# Substitutions in a minibinder against KdpE

The target is the DNA-binding transcriptional activator KdpE from Rhodobacterales.

Target sequence: MQALLLEDDESTRTLYGECITGAGHKVIECDTLESAYAALRTHRIDVLVLDLVIGDTNCLSLAQFAGYAAPDAEIILVTGSGRFAQGEVLSEYPGINWMLRKPIAIGDLEALIEHADRRSSKLN

Starting binder sequence: MSPEDRERIEELARELERMAEEGASLREFLRVLDAAMERIPMPRPEVRRFYRRVSRFLDARRDAR

Structure prediction before any mutation:
């Protein structure tokens, strides 16, 4: 699989990226919405790990675009803030598969990546 | 979707609710979902509904602490 990872905190981005590559998958690491949009347009993405809040904005429009650009991809949203009500986000953005609060146990991220891989293998 | 498959999906929903009450981990939820998806042809909207349900269970635990 190839993952898109959007996270503006460098140490968190490195940690999540190492989790994905350690599981035997490729990752495109992004620290801005602009680079994440570019990655979706230029690469085949099978799973997205998106930080909800990026700088002074959020990734919800990107997640919606991913539903168009990579309709079979799993979208995992992570958040460090309770500012966005989970029920409202998941209700309004039906393409988002998972929404988890930081800090995410690395074992949980590993489990989600393995699950996404099993689903990807069954589709083809 | 057959009536049998719809009943199996409803039984899965009840099982996940019990698991949430018992404090199941994300890995345990995924194990049950993986097994169910091998046996039950689920449309993507149904699959996403289960993912959201599990996400809400885990989030509710964090709020309770």
């Amino acid at each position: 699989m190839q993952a898109l990872l959007l996270e503006d905190d460098e140490s968190t981005r490195t940690l999540y990226g190492e989790c994905i590559t350690g599981a035997g998958h490729k990752v495109i690491e992004c620290d801005t919405l602009e680079s994440a949009y570019a990655a979706l347009r230029t690469h085949r993405i099978d799973v997205l790990v998106l930080d909800l809040v990026i700088g002074d904005t959020n990734c919800l429009s990107l997640a919606q675009f991913a539903g168009y650009a990579a309709p079979d991809a799993e979208i995992i949203l992570v958040t460090g803030s309770g500012r966005f009500a989970q029920g409202e986000v998941l209700s309004e953005y039906p393409g988002i598969n998972w929404m988890l609060r930081k800090p995410i146990a690395i074992g949980d991220l590993e489990a989600l990546i393995e699950h996404a891989d099993r689903r990807s293998s069954k589709l083809n | 979707m057959s009536p049998e498959d719809r009943e199996r999906i409803e039984e899965l929903a009840r099982e996940l609710e019990r698991m949430a009450e018992e404090g199941a981990s994300l890995r345990e939820f995924l194990r049950v979902l993986d097994a169910a998806m091998e046996r039950i042809p689920m449309p993507r909207p149904e699959v996403r509904r289960f993912y959201r349900r599990v996400s809400r269970f885990l989030d509710a635990r964090r709020d309770a602490r």

All structures here are modeled, so read every effect on binding as a prediction rather than a measurement.

## Arg62 to Phe and Asp63 to Tyr

What happens when Arg62 becomes Phe and Asp63 becomes Tyr in helix 3 of the starting binder?

Computed binding goes down sharply. Arg62's hydrogen bonds to the backbone of target Arg101, Lys102 and Pro103 disappear, as does Asp63's salt bridge to Arg101. In a shifted pose, Phe62 lies against target Trp98, Met99 and Leu100, and Tyr63 against Gln86, Gly87 and Met99, while binder Leu26 and Tyr51 leave Trp98. The new packing apparently cannot replace what is lost. The starting binder remains the parent sequence, the best design so far and the basis for the next trial.

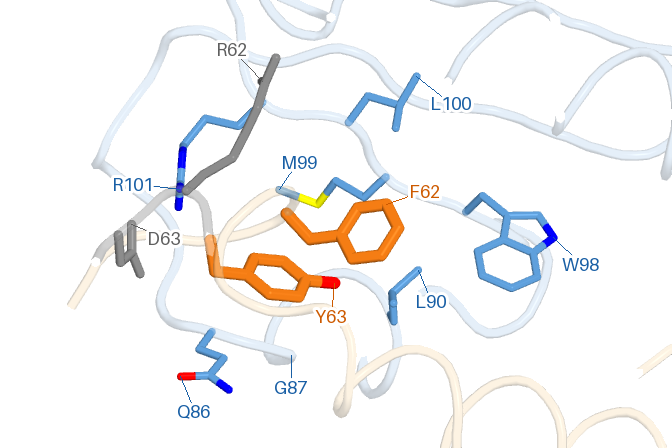
Arg62 to Phe and Asp63 to Tyr near target Gln86, Trp98 and Arg101, with the old binder laid onto the new pose, old side chains gray, new ones orange and target residues blue. The close-ups each come from a single predicted structure, whose polar contacts are dashed; only those that persist from model to model count as bonds in the text.

## Arg48 to Asp

How does the binder respond to a charge reversal in helix 3, Arg48 to Asp?

The substitution is predicted to be strongly deleterious. Arg48 only grazes target Pro94 and Asn97, whereas Asp48 forms a salt bridge with target Arg119. The binder shifts, and its Leu26 and Tyr51 again lose target Trp98, suggesting that the new charge pair comes at the expense of better packing.

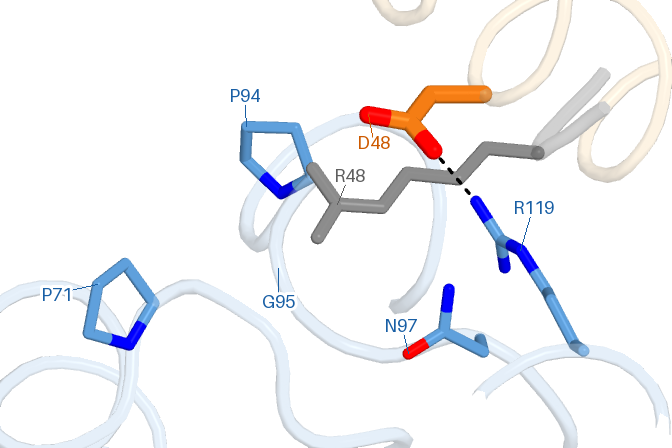
Arg48 to Asp, with target Pro94, Asn97 and Arg119.

## Leu33 to Phe

What does Leu33 to Phe do in binder helix 2?

It underperforms the parent sequence in silico by a wide margin. Leu33 has no consistent target contact, and Phe33 reaches target His115. However, binder Leu26 loses target Trp98, and binder Arg27 and Arg62 lose hydrogen bonds to the target backbone at Gly107 and Pro103, respectively. The ring may disturb how the helices sit.

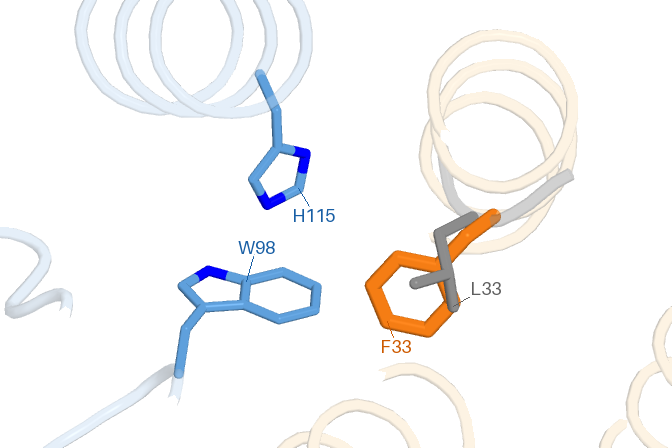
Leu33 to Phe beside target Trp98 and His115.

## Tyr51 to Ile and Val54 to Leu

How does the binder fare with Tyr51 to Ile and Val54 to Leu in helix 3?

Computed binding drops steeply, and the binder cannot be placed reliably. In the parent sequence both residues rest on target Trp98, and Tyr51 also hydrogen-bonds to target His115 and Arg119. Ile lacks the ring and hydroxyl for this role, a plausible cause, although Leu54 may contribute.

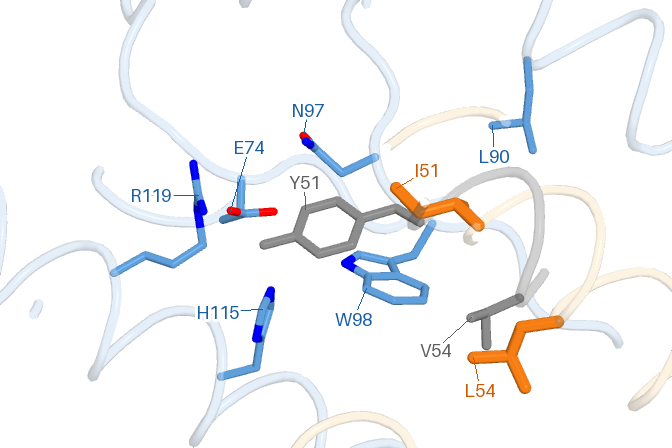
Tyr51 to Ile and Val54 to Leu, with target Asn97, Trp98, His115 and Arg119.

## Arg52 to His

What follows from Arg52 to His in binder helix 3?

Computed binding goes up. Arg52 contacts only target Leu90. His52 keeps that contact, adds Pro94 and Asn97, and hydrogen-bonds to the backbone of Ile96. A compact polar ring seems to fit this target loop better than a long, flexible chain. His52 joins the parent sequence.

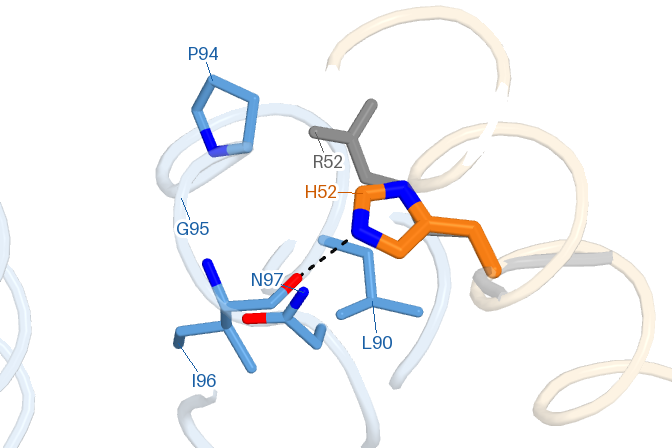
Arg52 to His among target Leu90, Pro94, Ile96 and Asn97.

## Asp59 to Tyr

What is the effect of Asp59 to Tyr, farther along binder helix 3?

This substitution is predicted to be deleterious. Asp59 touches target Gln86 and forms a salt bridge with Arg101. Tyr59 gives up the bridge, spreads across target Gln86, Leu90, Trp98 and Met99, and hydrogen-bonds to the Met99 backbone. The pose moves and binder Met37 leaves target His115 and Arg119, so accommodating the ring may cost more than it returns.

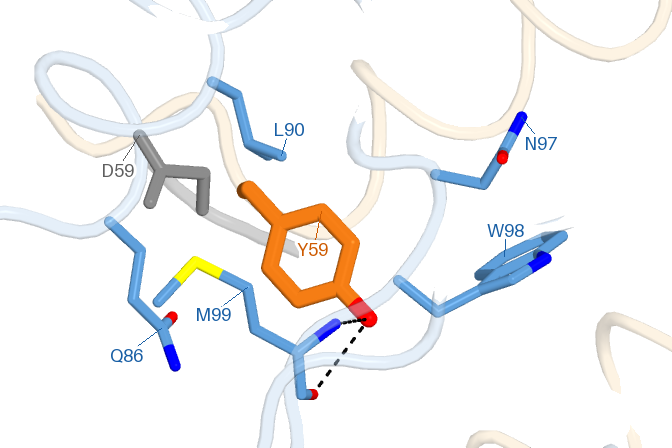
Asp59 to Tyr near target Gln86, Leu90, Trp98 and Met99, with the old binder laid onto the new pose.

## Met37 to Leu and Arg48 to Lys

What comes of pairing Met37 to Leu in binder helix 2 with Arg48 to Lys in helix 3?

The pair greatly underperforms in silico. Met37 lies against target His115 and Arg119, but the shorter, branched Leu37 scarcely reaches Arg119. Lys48 keeps Arg48's contact with target Gly95 but loses its hydrogen bond to the Pro94 backbone. Either loss could matter, even though both substitutions preserve chemical class.

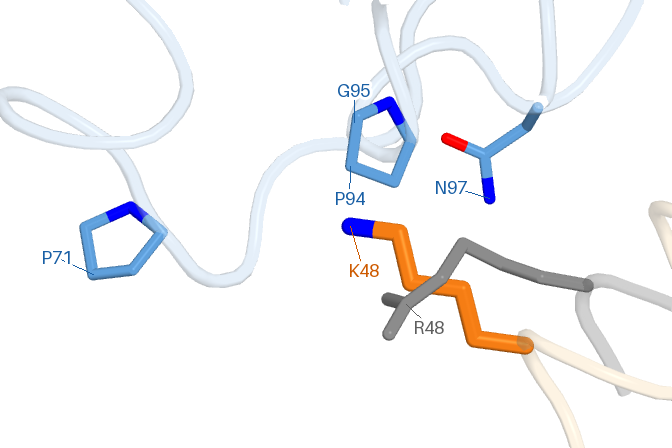
Arg48 to Lys, with target Pro94, Gly95 and Asn97.

## Leu33 to Tyr

How does Leu33 to Tyr in binder helix 2 compare with the parent sequence?

Computed binding goes far down, and no dependable pose emerges. Leu33 only brushes target Trp98. Since Phe also does poorly here, the position probably lacks room for an aromatic ring.

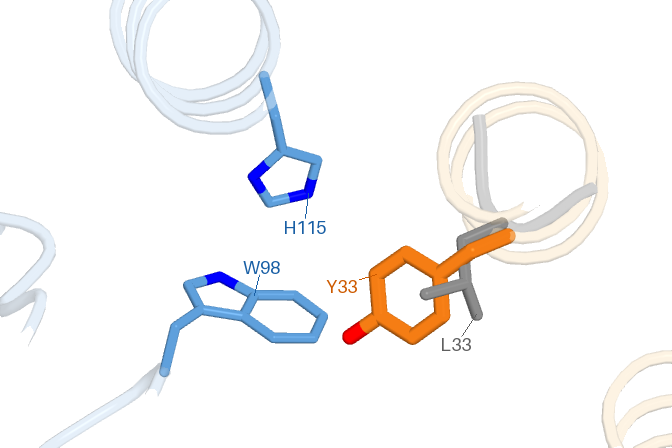
Leu33 to Tyr beside target Trp98 and His115.

## Asp59 to Asn and Arg62 to Gln

What if binder helix 3 trades charges for amides, with Asp59 to Asn and Arg62 to Gln?

The pair is predicted to be roughly neutral, and the parent sequence stays. Asn59 replaces the salt bridge to target Arg101 with hydrogen bonds to Gln86 and the backbone of Met99 and Arg101. Gln62 still bonds to the target backbone at Arg101, though no longer at Lys102. The new hydrogen bonds may offset the losses.

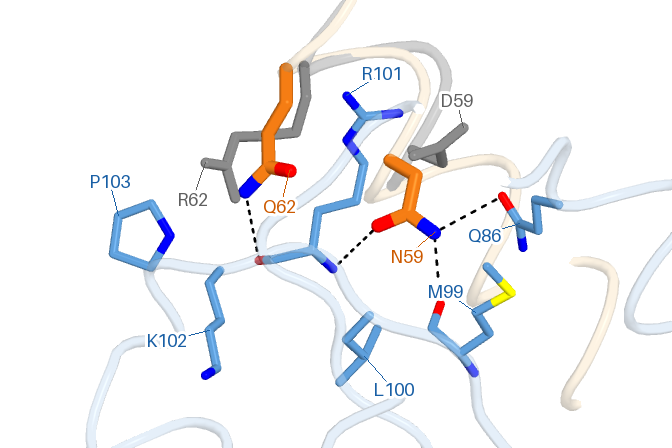
Asp59 to Asn and Arg62 to Gln, with target Gln86, Met99, Arg101 and Lys102.

## Leu26 to Arg and Arg56 to Val

What results from Leu26 to Arg in binder helix 2 together with Arg56 to Val in helix 3?

The combination is predicted to be highly deleterious, leaving the binder's placement uncertain. In the parent sequence, Leu26 nestles against target Trp98, Asp108 and Leu112, while Arg56 bonds to target Gln86 through its own backbone. A charge in Leu26's largely hydrophobic site is the likelier problem, but the trial does not separate the substitutions.

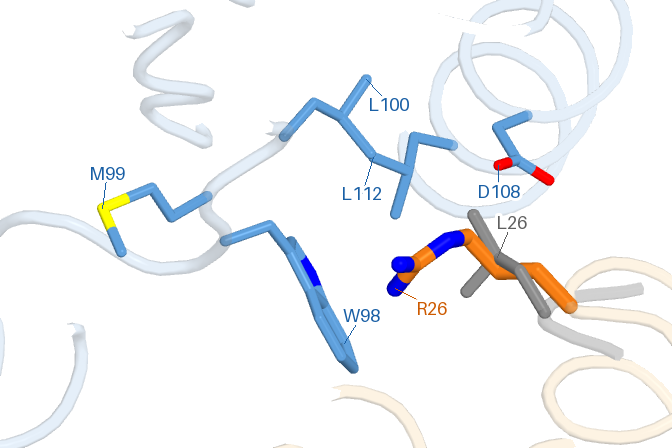
Leu26 to Arg among target Trp98, Asp108 and Leu112.

## Ser55 to Lys and Arg56 to Gln

How do Ser55 to Lys and Arg56 to Gln, neighbors in helix 3, affect the binder?

Computed binding goes down. Like Ser55, Lys55 hydrogen-bonds to target Gln86 and the Met99 backbone, and it adds packing against both. Gln56 loses Arg56's backbone bond to Gln86, and binder Met37 and Arg44 lose their packing against target His115 and Asp72, respectively. These losses may outweigh the gains, with neither substitution clearly responsible.

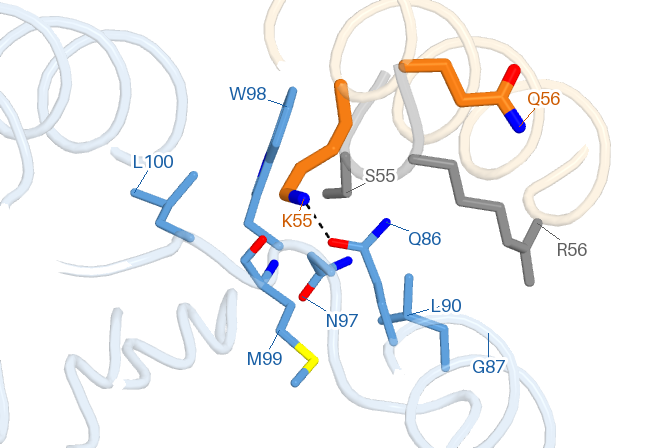
Ser55 to Lys and Arg56 to Gln near target Gln86, Trp98 and Met99.

## Arg49 to Ala

What does Arg49 to Ala change in binder helix 3?

Computed binding holds about level, and the substitution is not kept. Neither side chain makes lasting contact with the target, which probably explains the tolerance.

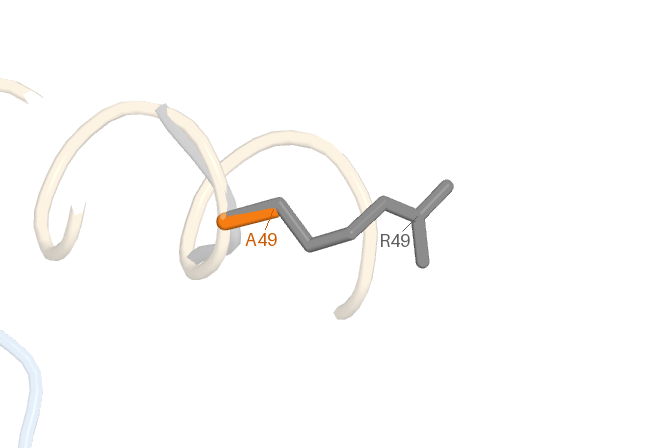
Arg49 to Ala, with no target residue close enough to draw.

## Asp59 to Asn

How does the binder fare with Asp59 to Asn alone?

It performs about as well as the parent sequence in silico, so Asp59 stays. Asn59 again exchanges the salt bridge to target Arg101 for hydrogen bonds to Gln86 and the backbone of Met99 and Arg101. A negative charge appears optional here.

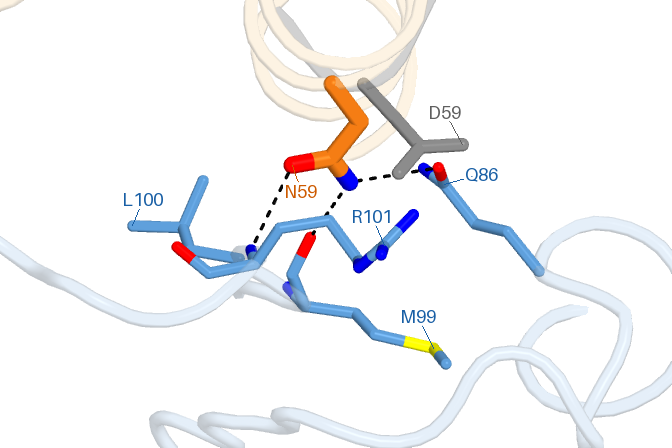
Asp59 to Asn, with target Gln86, Met99, Leu100 and Arg101.

## Ser55 to His

What happens with Ser55 to His in binder helix 3?

The variant underperforms in silico. His55 retains the hydrogen bond to the backbone of target Met99 and presses against Leu90, Trp98 and Met99, but loses the backbone bond to Gln86. Nearby, binder His52 loses target Pro94. A larger side chain may crowd this part of the interface.

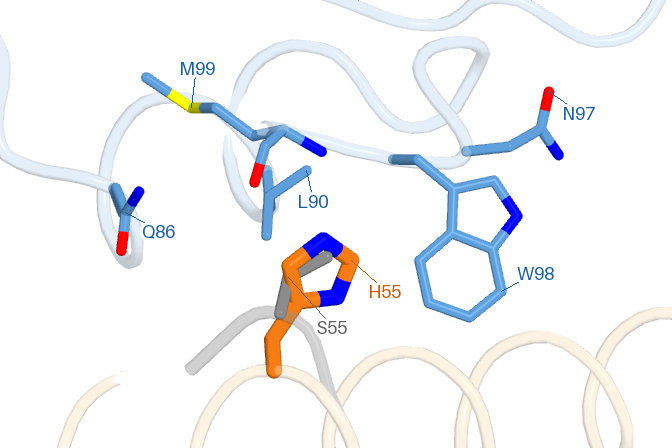
Ser55 to His among target Gln86, Leu90, Trp98 and Met99.

## Val47 to Ile and Arg62 to Lys

What comes of combining Val47 to Ile and Arg62 to Lys in binder helix 3?

The pair is predicted to be beneficial. Ile47, like Val47, only skims target Arg119. Lys62 keeps Arg62's packing and hydrogen bond at target Arg101, and bonds to the backbone of Pro103 in place of Lys102. Binder Arg44 also gains a salt bridge with target Asp72. Lysine's amino group may suit these backbone carbonyls, but neither substitution can be credited alone. Both enter the parent sequence.

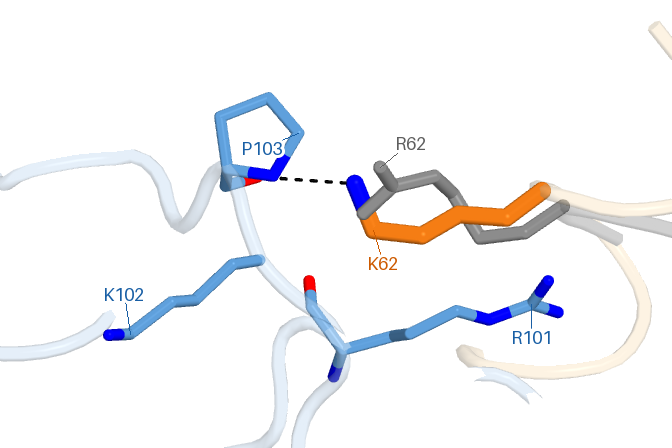
Arg62 to Lys beside target Arg101, Lys102 and Pro103.

## Asp59 to Asn alongside Ile47 and Lys62

What does Asp59 to Asn do now that the binder carries Ile47 and Lys62?

It is again predicted to be about neutral and is not carried forward. Asn59 gains hydrogen bonds to target Gln86 and the backbone of Met99 and Arg101. The salt bridge goes, as does binder Lys62's bond to the Arg101 backbone, and the exchange seems to balance.

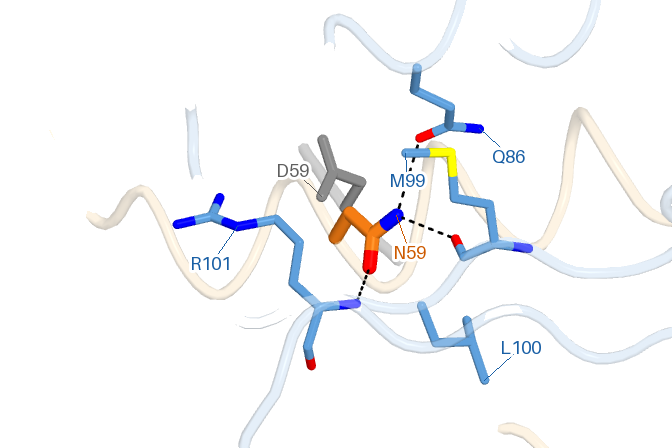
Asp59 to Asn near target Gln86, Met99, Leu100 and Arg101.

## Met37 to Arg and Ser55 to Ile

How does the binder respond to Met37 to Arg in helix 2 with Ser55 to Ile in helix 3?

Computed binding falls sharply. Where Met37 rests against target Arg119, Arg37 brings like charges together. Ile55 contacts target Trp98 and Leu100 but gives up Ser55's hydrogen bonds to Gln86 and Met99. Binder Leu26 also loses target Trp98. Repulsion and added bulk could both contribute.

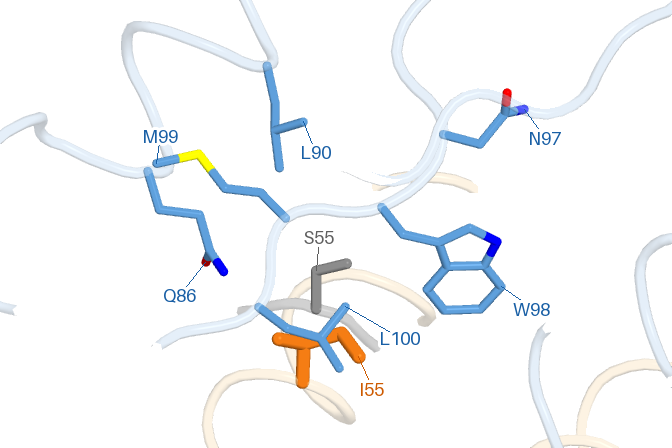
Ser55 to Ile, with target Gln86, Trp98, Met99 and Leu100.

## Leu58 to Ile

What is the effect of Leu58 to Ile in binder helix 3?

It underperforms the parent sequence in silico. Ile58 sits against target Leu100, which Leu58 hardly reaches, but binder Ser55 and Arg56 lose their backbone bonds to target Gln86, and Ser55 loses its bond to target Met99. Branching closer to the backbone may nudge the helix out of position.

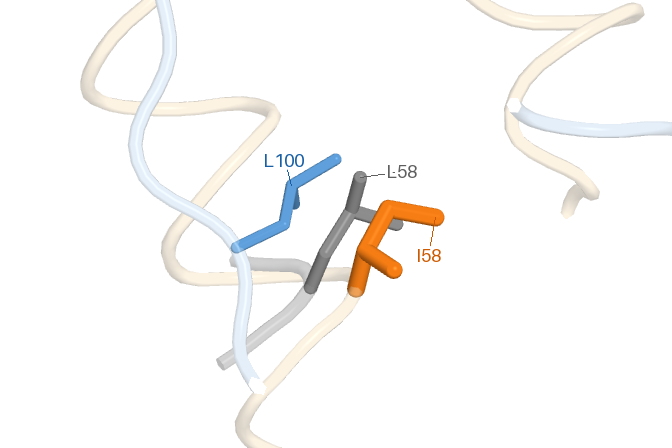
Leu58 to Ile beside target Leu100.

## The resulting binder

The best design carries Val47 to Ile, Arg52 to His and Arg62 to Lys. It far outperforms the starting binder in silico, and its interface is modeled with confidence.

Final binder sequence: MSPEDRERIEELARELERMAEEGASLREFLRVLDAAMERIPMPRPEIRRFYHRVSRFLDARKDAR

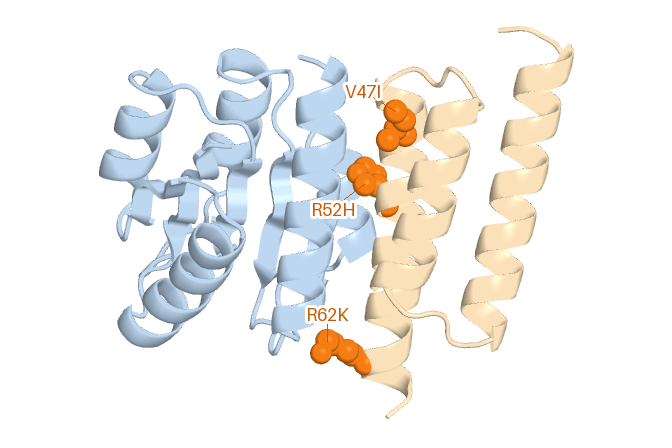
The final complex, with the target pale blue, the binder pale orange and the side chains that differ from the start as orange spheres.

## What KdpE wants from a binder

The predictions favor a hydrophobic center in which binder Leu26, Leu30, Tyr51 and Val54 gather around target Trp98, with Tyr51 also hydrogen-bonding to target His115. Complementary charges surround it: binder Arg27 pairs with target Glu110 and Glu114, binder Asp34 with target Arg118, binder Glu38 with target Lys122, binder Arg44 with target Asp72, and binder Asp59 and Asp63 with target Arg101.

Along the target's exposed backbone, the models favor polar binder residues of the right size: His at 52, a small Ser at 55, Asp or Asn at 59, and Lys at 62, tested only together with Ile47. They also favor retaining binder Met37, Arg48 and Leu58, while position 49 tolerates Ala.

The predictions disfavor aromatic rings at binder positions 33, 55 and 59 and a negative charge at 48. Paired substitutions also cast doubt on Arg at 26 or 37 and on rings at 62 and 63. Extra contact at one position often accompanies lower computed binding when established contacts are lost elsewhere, especially those with target Trp98.